Engineer: Which surface of bacterial phosphoheptose isomerase does this antibody Fv cover?
Target: MPPSFQAQLDASLSVLGALGHQAAQIEAIAARIRDTVLSGHMLLTCGNGGSATDAQHLAEELIGRYRGNRRALPAVALTADSAALTCIANDFGYEAVFARQVEGLGRPGDLLVCFSTSGNSPNIIAALRAARARGVGSIALLGKDGGAARTLADLALVVPATDTARIQEAHLQVLHYICEVVEVAMV
Starting Fv: VH: QVQLVQSGAEVKKPGSSVKVSCKASGYTSMYHEQHWVRQAPGQGLEWMGIIFLISGKAYYNQRFKGRVTITADESTSTAYMELSSLRSEDTAVYYCARDDLFINVMAYWGQGTLVTVSS VL: DIVMTQTPLSLSVTPGQPASISCRSSQSLPERNGVSTRHWYLQKPGQSPQLLIYKQSNKFSGVPDRFSGSGSGTDFTLKISRVEAEDVGVYYCMQDDRGSITFGQGTKLEIK

Predicted starting complex, target first:
Amino acid sequence: MPPSFQAQLDASLSVLGALGHQAAQIEAIAARIRDTVLSGHMLLTCGNGGSATDAQHLAEELIGRYRGNRRALPAVALTADSAALTCIANDFGYEAVFARQVEGLGRPGDLLVCFSTSGNSPNIIAALRAARARGVGSIALLGKDGGAARTLADLALVVPATDTARIQEAHLQVLHYICEVVEVAMV
Amino acid sequence: QVQLVQSGAEVKKPGSSVKVSCKASGYTSMYHEQHWVRQAPGQGLEWMGIIFLISGKAYYNQRFKGRVTITADESTSTAYMELSSLRSEDTAVYYCARDDLFINVMAYWGQGTLVTVSS
Amino acid sequence: DIVMTQTPLSLSVTPGQPASISCRSSQSLPERNGVSTRHWYLQKPGQSPQLLIYKQSNKFSGVPDRFSGSGSGTDFTLKISRVEAEDVGVYYCMQDDRGSITFGQGTKLEIK
């Protein structure tokens, strides 16, 4: 039997409500992203599957716009260049698809933002390690127990849920909050 | 299972340098971080520095003040630690150690290399 | 510099009895996203160090259940519920804070 829409909605509301217990961490993450892009440093984003779309969504809101007209802010999703992804995967392995782009594009003062519901995807772990090696800051938006990524990232949010769909809903809520924080700073 | 095998013991004169190798075997990844730690006879463990294998960039404990150089050669899966201007106080066992990718802590250690500095 | 101070420096234990080793940092150690940066190693006679406990309380693969770790603030503790002959060696606490690694001075455990 599929769940009722109300049952699924209640699960979503429960997970989103629990984010309130992490408000200080979410605000710190938003401030770090704001300060990075407003100072002219690059935001690099990545993720797998549905989390790849979250990574592209965040980057788009900054280099494009979220709501009001303002100058373009420096952001690029490492999920967007399919030629780079296939080349790196073929020649260096799928583990390297984000990490090699961090190696080539990242500079000290830049910031990597990873979206990963498990925190254990090898290509996310490799990206975080590449950022550390390059002096690039890192943020991880995670779920479940946060996995290995939780301790590798400079700042992490761990959504307290096990269902990938509920975690990604929470990540989208946080993503839009980040956009609000950046928008206010531009006024 | 990662194994780290170090070069053999060395006897050196004060003022010279030594270069210790550490070859990795088994499944490895260029995303590992690798450390060097030494232990003088009867003494505790002293961290010397780290190398990020992906970039070849190394960072050092300030206590060594530019006497230590850590490098890696990916084509041979071998890392090196060179200590220059040797003193008798540098007599120690030198260990390489590699982190575990998922727990992010030094977990795999070489067998150690005794370096003896005597005139 | 963060100084890690272990007590006791030497411990003589009758087999089957418990042992406890304390480690104190000179300043409050940062947690990385709610996870401790404090670890324990054992160096058996003539051997390389081996990881026992990572991130305060997690046993590394192959470590017997008689080993446990705990702590809060600047203090953390390694406990052995029932010491066995194979537990002989020197125990080191260690902190790992993003390019800053320091070890305690070591605690030698001997069998009586």

Analyst: A mostly helical face and its adjoining loop and strand, where charged side chains surround small nonpolar patches. Every structure and binding outcome here comes from prediction, not measurement. Numbering is sequential along each chain.

Engineer: Does the light-chain Asn33 to Phe design retain less affinity than the starting baseline?

Analyst: Yes, it is predicted to retain less. In CDR-L1, Asn33 hydrogen-bonds to target Gln25 and the backbone of Arg150, Ala153 and Ala156. The variant cannot be placed reliably, but a phenyl ring presumably cannot replace the amide's bonds.

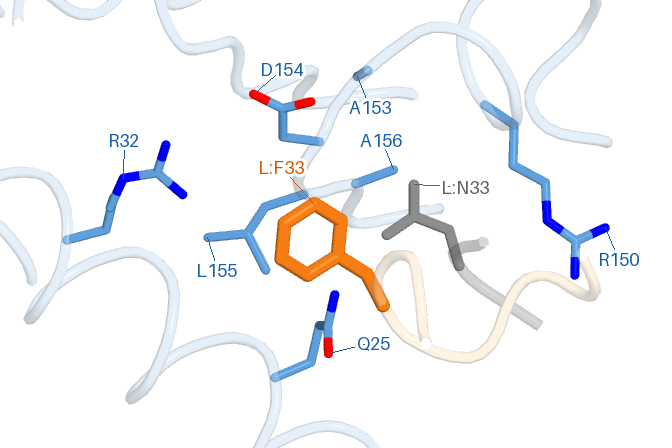
Light-chain Asn33 (gray) to Phe (orange), with target Gln25, Arg150, Ala153 and Ala156 in blue. Throughout, dashed lines are the polar contacts of just the one model drawn; the text follows the consensus of the predictions, so the two can differ.

Engineer: Does light-chain Arg32 to Gln help or hurt?

Analyst: It hurts predicted binding. This CDR-L1 arginine rests against target Thr151 and hydrogen-bonds to its backbone. The shorter, neutral glutamine may not reach, though the variant's pose is too uncertain to tell.

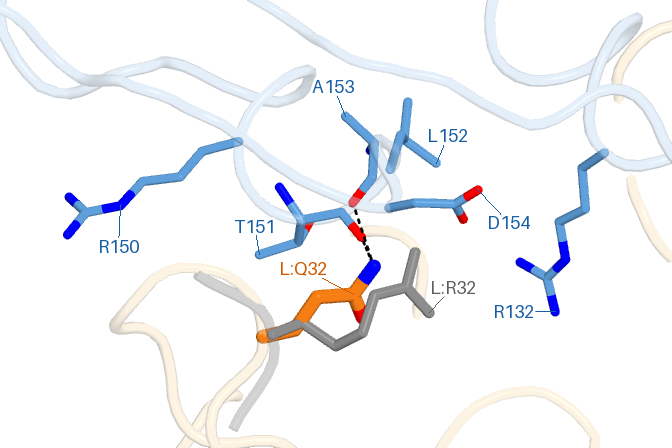
Light-chain Arg32 to Gln, near target Thr151 and Asp154.

Engineer: What consequence does heavy-chain Leu101 to Phe have for binding?

Analyst: Predicted binding becomes much stronger, making this the baseline. The CDR-H3 leucine contacts only target Arg129, through packing and a backbone hydrogen bond. Phenylalanine keeps both and also reaches target Glu95, Pro122, Ile125 and Ala126, apparently filling space between helices. Heavy-chain Tyr31 and light-chain Arg98 gain backbone hydrogen bonds to target Arg129 and Arg132 respectively, while heavy-chain Asn104 loses its bond to Arg129.

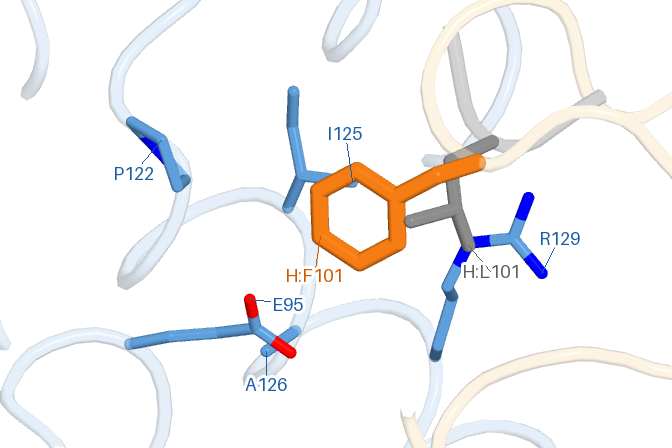
Heavy-chain Leu101 to Phe, among target Glu95, Pro122, Ile125, Ala126 and Arg129.

Engineer: Does a design combining heavy-chain Tyr27 to Pro, heavy-chain Phe102 to Tyr and light-chain Arg98 to Trp retain less affinity?

Analyst: No, predicted affinity is about the same, so the baseline stays. Proline gives up Tyr27's hydrogen bond to target Glu95. Tyr102 keeps target Ile125 but loses Pro122. In CDR-L3, Trp98 trades a salt bridge with target Asp154 for packing and preserves the backbone bond to Arg132. These effects may be small or may cancel.

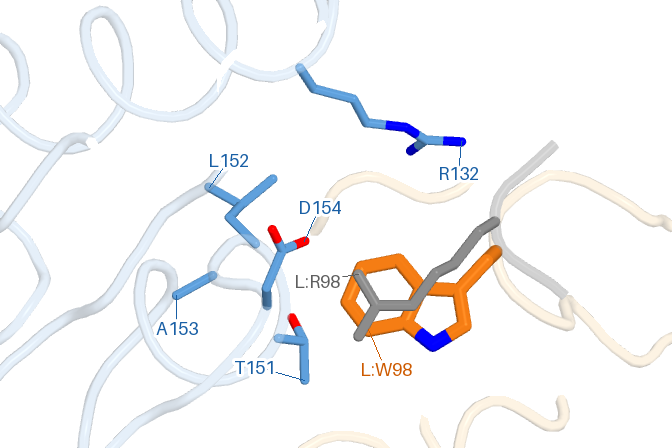
Light-chain Arg98 to Trp, near target Arg132 and Asp154.

Engineer: Does heavy-chain Phe101 to Tyr help or hurt?

Analyst: It hurts in the prediction, despite new hydrogen bonds to target Glu95 and the backbone of Pro122 and Ala126. Packing against Pro122 and Ala126 disappears, as does that of heavy-chain Ile54 against target Ala130. The new bonds probably do not repay the cost of burying a hydroxyl.

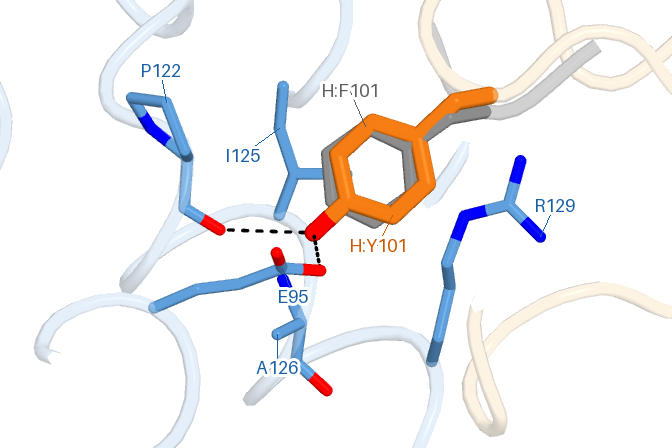
Heavy-chain Phe101 to Tyr, with target Glu95, Pro122 and Ala126.

Engineer: What happens with heavy-chain Tyr31 to Phe, light-chain Gly34 to Tyr and light-chain Gly99 to Ala together?

Analyst: Computed binding becomes much weaker. Tyr31, in CDR-H1, lies across target Glu95, Ala96, Ala99, Ala126 and Arg129, whereas light-chain Gly34 and Gly99 just graze target Arg150 and Arg132 respectively. Replacing glycines could strain the loops, or the hydroxyl could matter. With no dependable structure and simultaneous substitutions, the cause stays open.

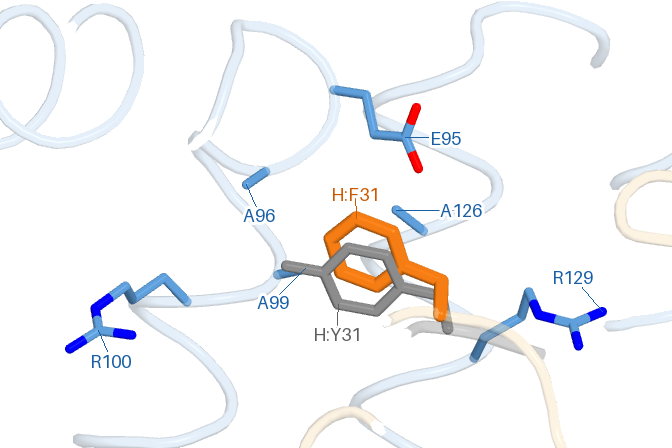
Heavy-chain Tyr31 to Phe, beside target Glu95, Ala96, Ala99 and Arg129.

Engineer: Does the heavy-chain Phe102 to Glu design retain less affinity than the baseline?

Analyst: Yes, far less is predicted. The CDR-H3 ring covers target Pro122 and Ile125, while glutamate only skims Ile125, Arg129 and Ala148. A carboxylate likely suits this nonpolar patch poorly. Light-chain Arg98 also loses its backbone bond to target Arg132, and new links from light-chain Arg32 to target Ala153 and Asp154 do not compensate.

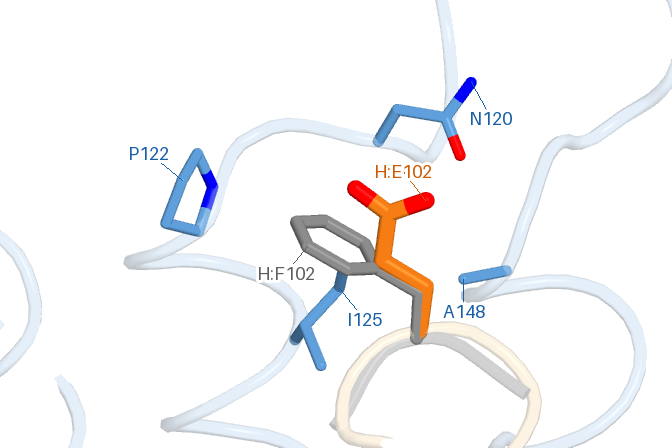
Heavy-chain Phe102 to Glu, near target Pro122, Ile125 and Ala148.

Engineer: Does combining heavy-chain Ile54 to Leu, light-chain Asn33 to Leu and light-chain Arg98 to Trp help or hurt?

Analyst: It hurts modelled binding badly, leaving no trustworthy pose. In the baseline, Ile54 of CDR-H2 sits against target Glu103 and Ala130, Asn33 makes its hydrogen-bond network, and Arg98 pairs with target Asp154. Losing the amide is a plausible cause, given the phenylalanine result there, but it is not isolated.

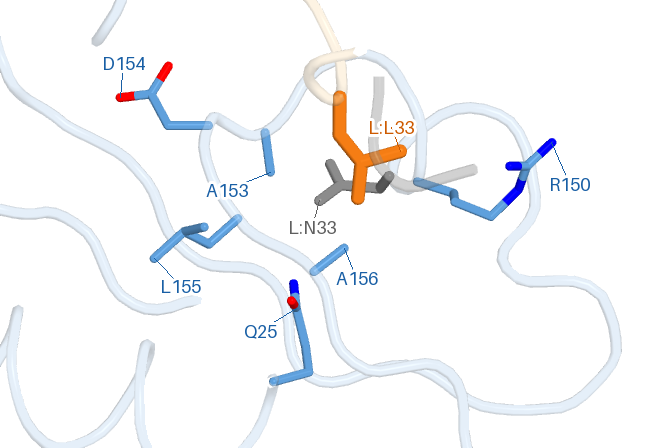
Light-chain Asn33 to Leu, with target Gln25, Arg150, Ala153 and Ala156.

Engineer: What does heavy-chain Glu33 to His do to binding?

Analyst: It is expected to become much weaker. This CDR-H1 glutamate forms salt bridges with target Arg129 and Arg132, whereas histidine hardly meets Arg129. Heavy-chain Asn104 regains its hydrogen bond to that arginine, but this seems a poor exchange for a complementary charge.

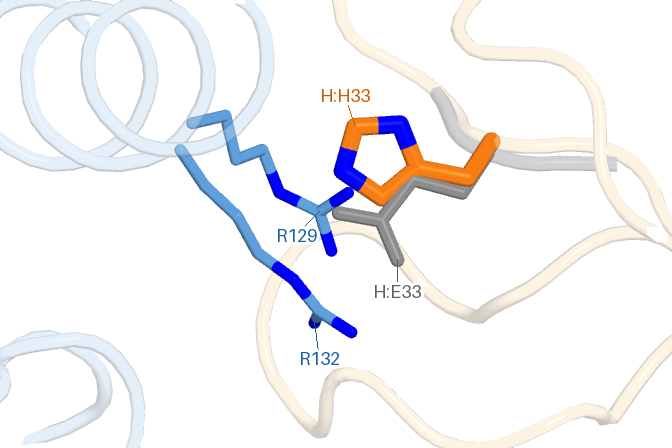
Heavy-chain Glu33 to His, beside target Arg129 and Arg132.

Engineer: Does heavy-chain Tyr31 to Trp leave less affinity than the baseline has?

Analyst: Yes, much less by prediction. Tryptophan keeps most of tyrosine's contacts and adds a hydrogen bond to target Glu95, but stops packing against Arg129. Heavy-chain Glu33 loses its salt bridge to target Arg129, heavy-chain Phe101 its contact with Glu95, and light-chain Arg32 its packing against Thr151. The larger ring appears to disturb the wider fit.

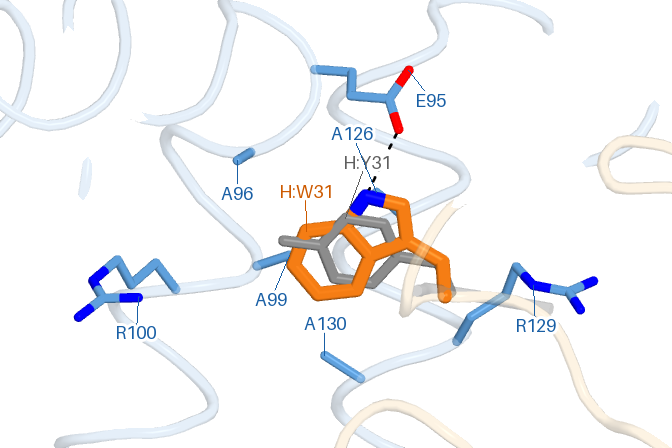
Heavy-chain Tyr31 to Trp, among target Glu95, Ala99, Ala126 and Arg129.

Engineer: Does heavy-chain Ser55 to Asn help or hurt?

Analyst: It helps predicted binding and joins the baseline. The CDR-H2 serine merely brushes target Ala133, while asparagine hydrogen-bonds to that residue's backbone. Its extra length probably brings a polar group within reach.

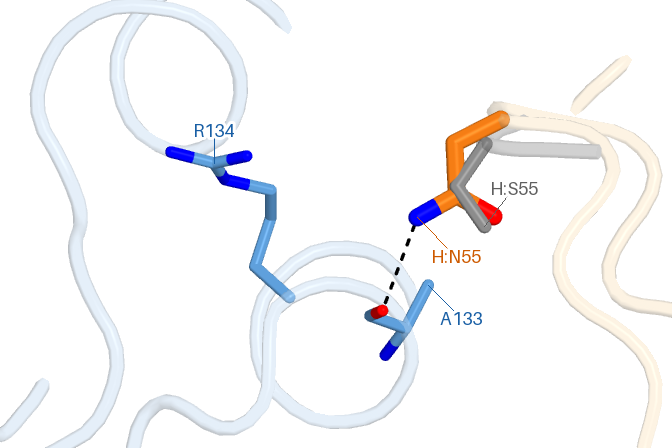
Heavy-chain Ser55 to Asn, near target Ala133 and Arg134.

Engineer: What is the consequence of heavy-chain His32 to Gln with light-chain Thr37 to Leu and light-chain Lys55 to Phe?

Analyst: Computed binding becomes stronger, and all three carry forward. Leu37 meets target Thr151, where threonine has no lasting target contact. Phe55, in CDR-L2, gives up lysine's hydrogen bond to Thr151 but still presses against it. Heavy-chain position 32 only grazes target Arg129 either way. A more nonpolar enclosure for Thr151 may explain the gain, though no single substitution can be credited.

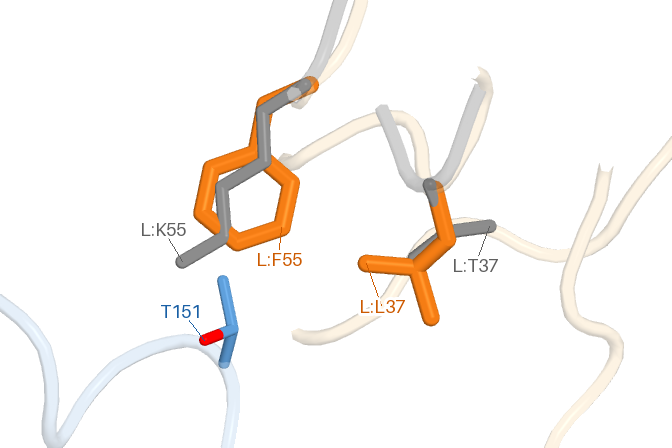
Light-chain Lys55 to Phe and Thr37 to Leu, around target Thr151.

Engineer: Does the heavy-chain Met30 to Arg design retain less affinity than this baseline?

Analyst: No, it is predicted to retain about the same, and methionine stays. That CDR-H1 residue has no persistent target contact. Arginine adds a salt bridge to target Glu103, which also gains a hydrogen bond from heavy-chain Tyr31. The contacts do not explain why nothing improves.

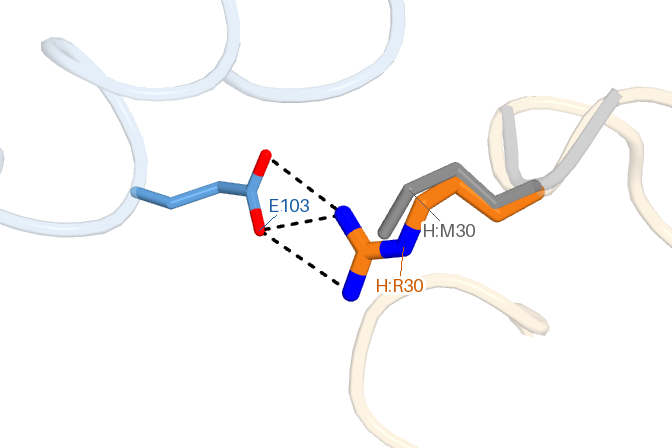
Heavy-chain Met30 to Arg, beside target Glu103.

Engineer: Do heavy-chain Glu33 to Gln, light-chain Asn33 to Leu and light-chain Arg98 to Phe together help or hurt?

Analyst: They hurt predicted binding greatly, and the complex cannot be modelled with confidence. They remove the charges that pair with target Arg129 and Asp154, along with the amide facing the target backbone. Any relief from moving Arg98's positive charge away from target Arg132 seems outweighed, although the contributions cannot be separated.

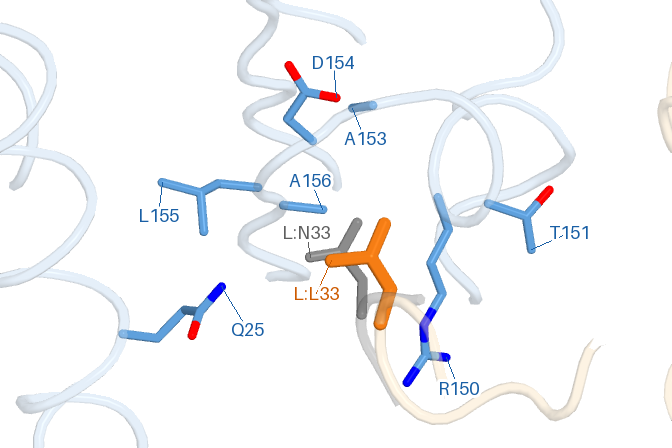
Light-chain Asn33 to Leu, near target Gln25, Arg150, Ala153 and Ala156.

Engineer: Which design ranks highest overall?

Analyst: The one carrying heavy-chain His32 to Gln, Ser55 to Asn and Leu101 to Phe, plus light-chain Thr37 to Leu and Lys55 to Phe. Its predicted binding is far better than the start's, and its interface is modelled confidently.
Final Fv: VH: QVQLVQSGAEVKKPGSSVKVSCKASGYTSMYQEQHWVRQAPGQGLEWMGIIFLINGKAYYNQRFKGRVTITADESTSTAYMELSSLRSEDTAVYYCARDDFFINVMAYWGQGTLVTVSS VL: DIVMTQTPLSLSVTPGQPASISCRSSQSLPERNGVSLRHWYLQKPGQSPQLLIYFQSNKFSGVPDRFSGSGSGTDFTLKISRVEAEDVGVYYCMQDDRGSITFGQGTKLEIK

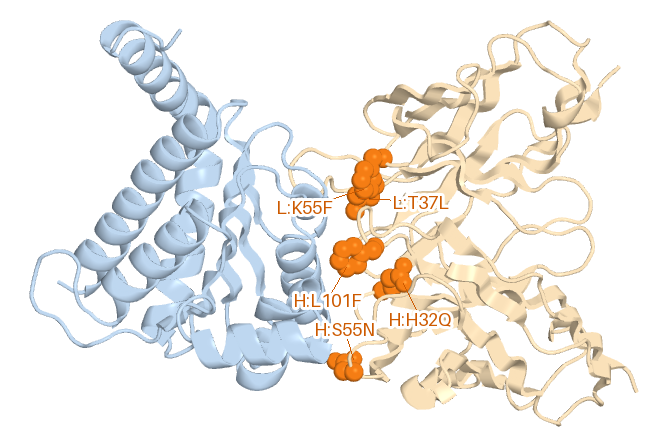
The final complex, with the target pale blue, the binder pale orange and the substituted side chains as orange spheres.

Engineer: What does this target want from a binder?

Analyst: The predictions favor aromatic packing and a matching charge around target Arg129. On the heavy chain, that means phenylalanine at 101 over leucine or tyrosine, tyrosine at 31 over tryptophan, a ring at 102 against target Ile125, and glutamate at 33. Asparagines at heavy-chain 55 and light-chain 33 suit the accessible target backbone. Around target Thr151, the favored design keeps light-chain Arg32 and has nonpolar residues at light-chain 37 and 55, a pair supported only alongside heavy-chain Gln32.

The predictions argue against putting a carboxylate on the nonpolar patch, removing the acid that faces the target's arginines, or making light-chain 33 hydrophobic. They also give no automatic reward for extra hydrogen bonds or salt bridges, especially when these come at the expense of packing.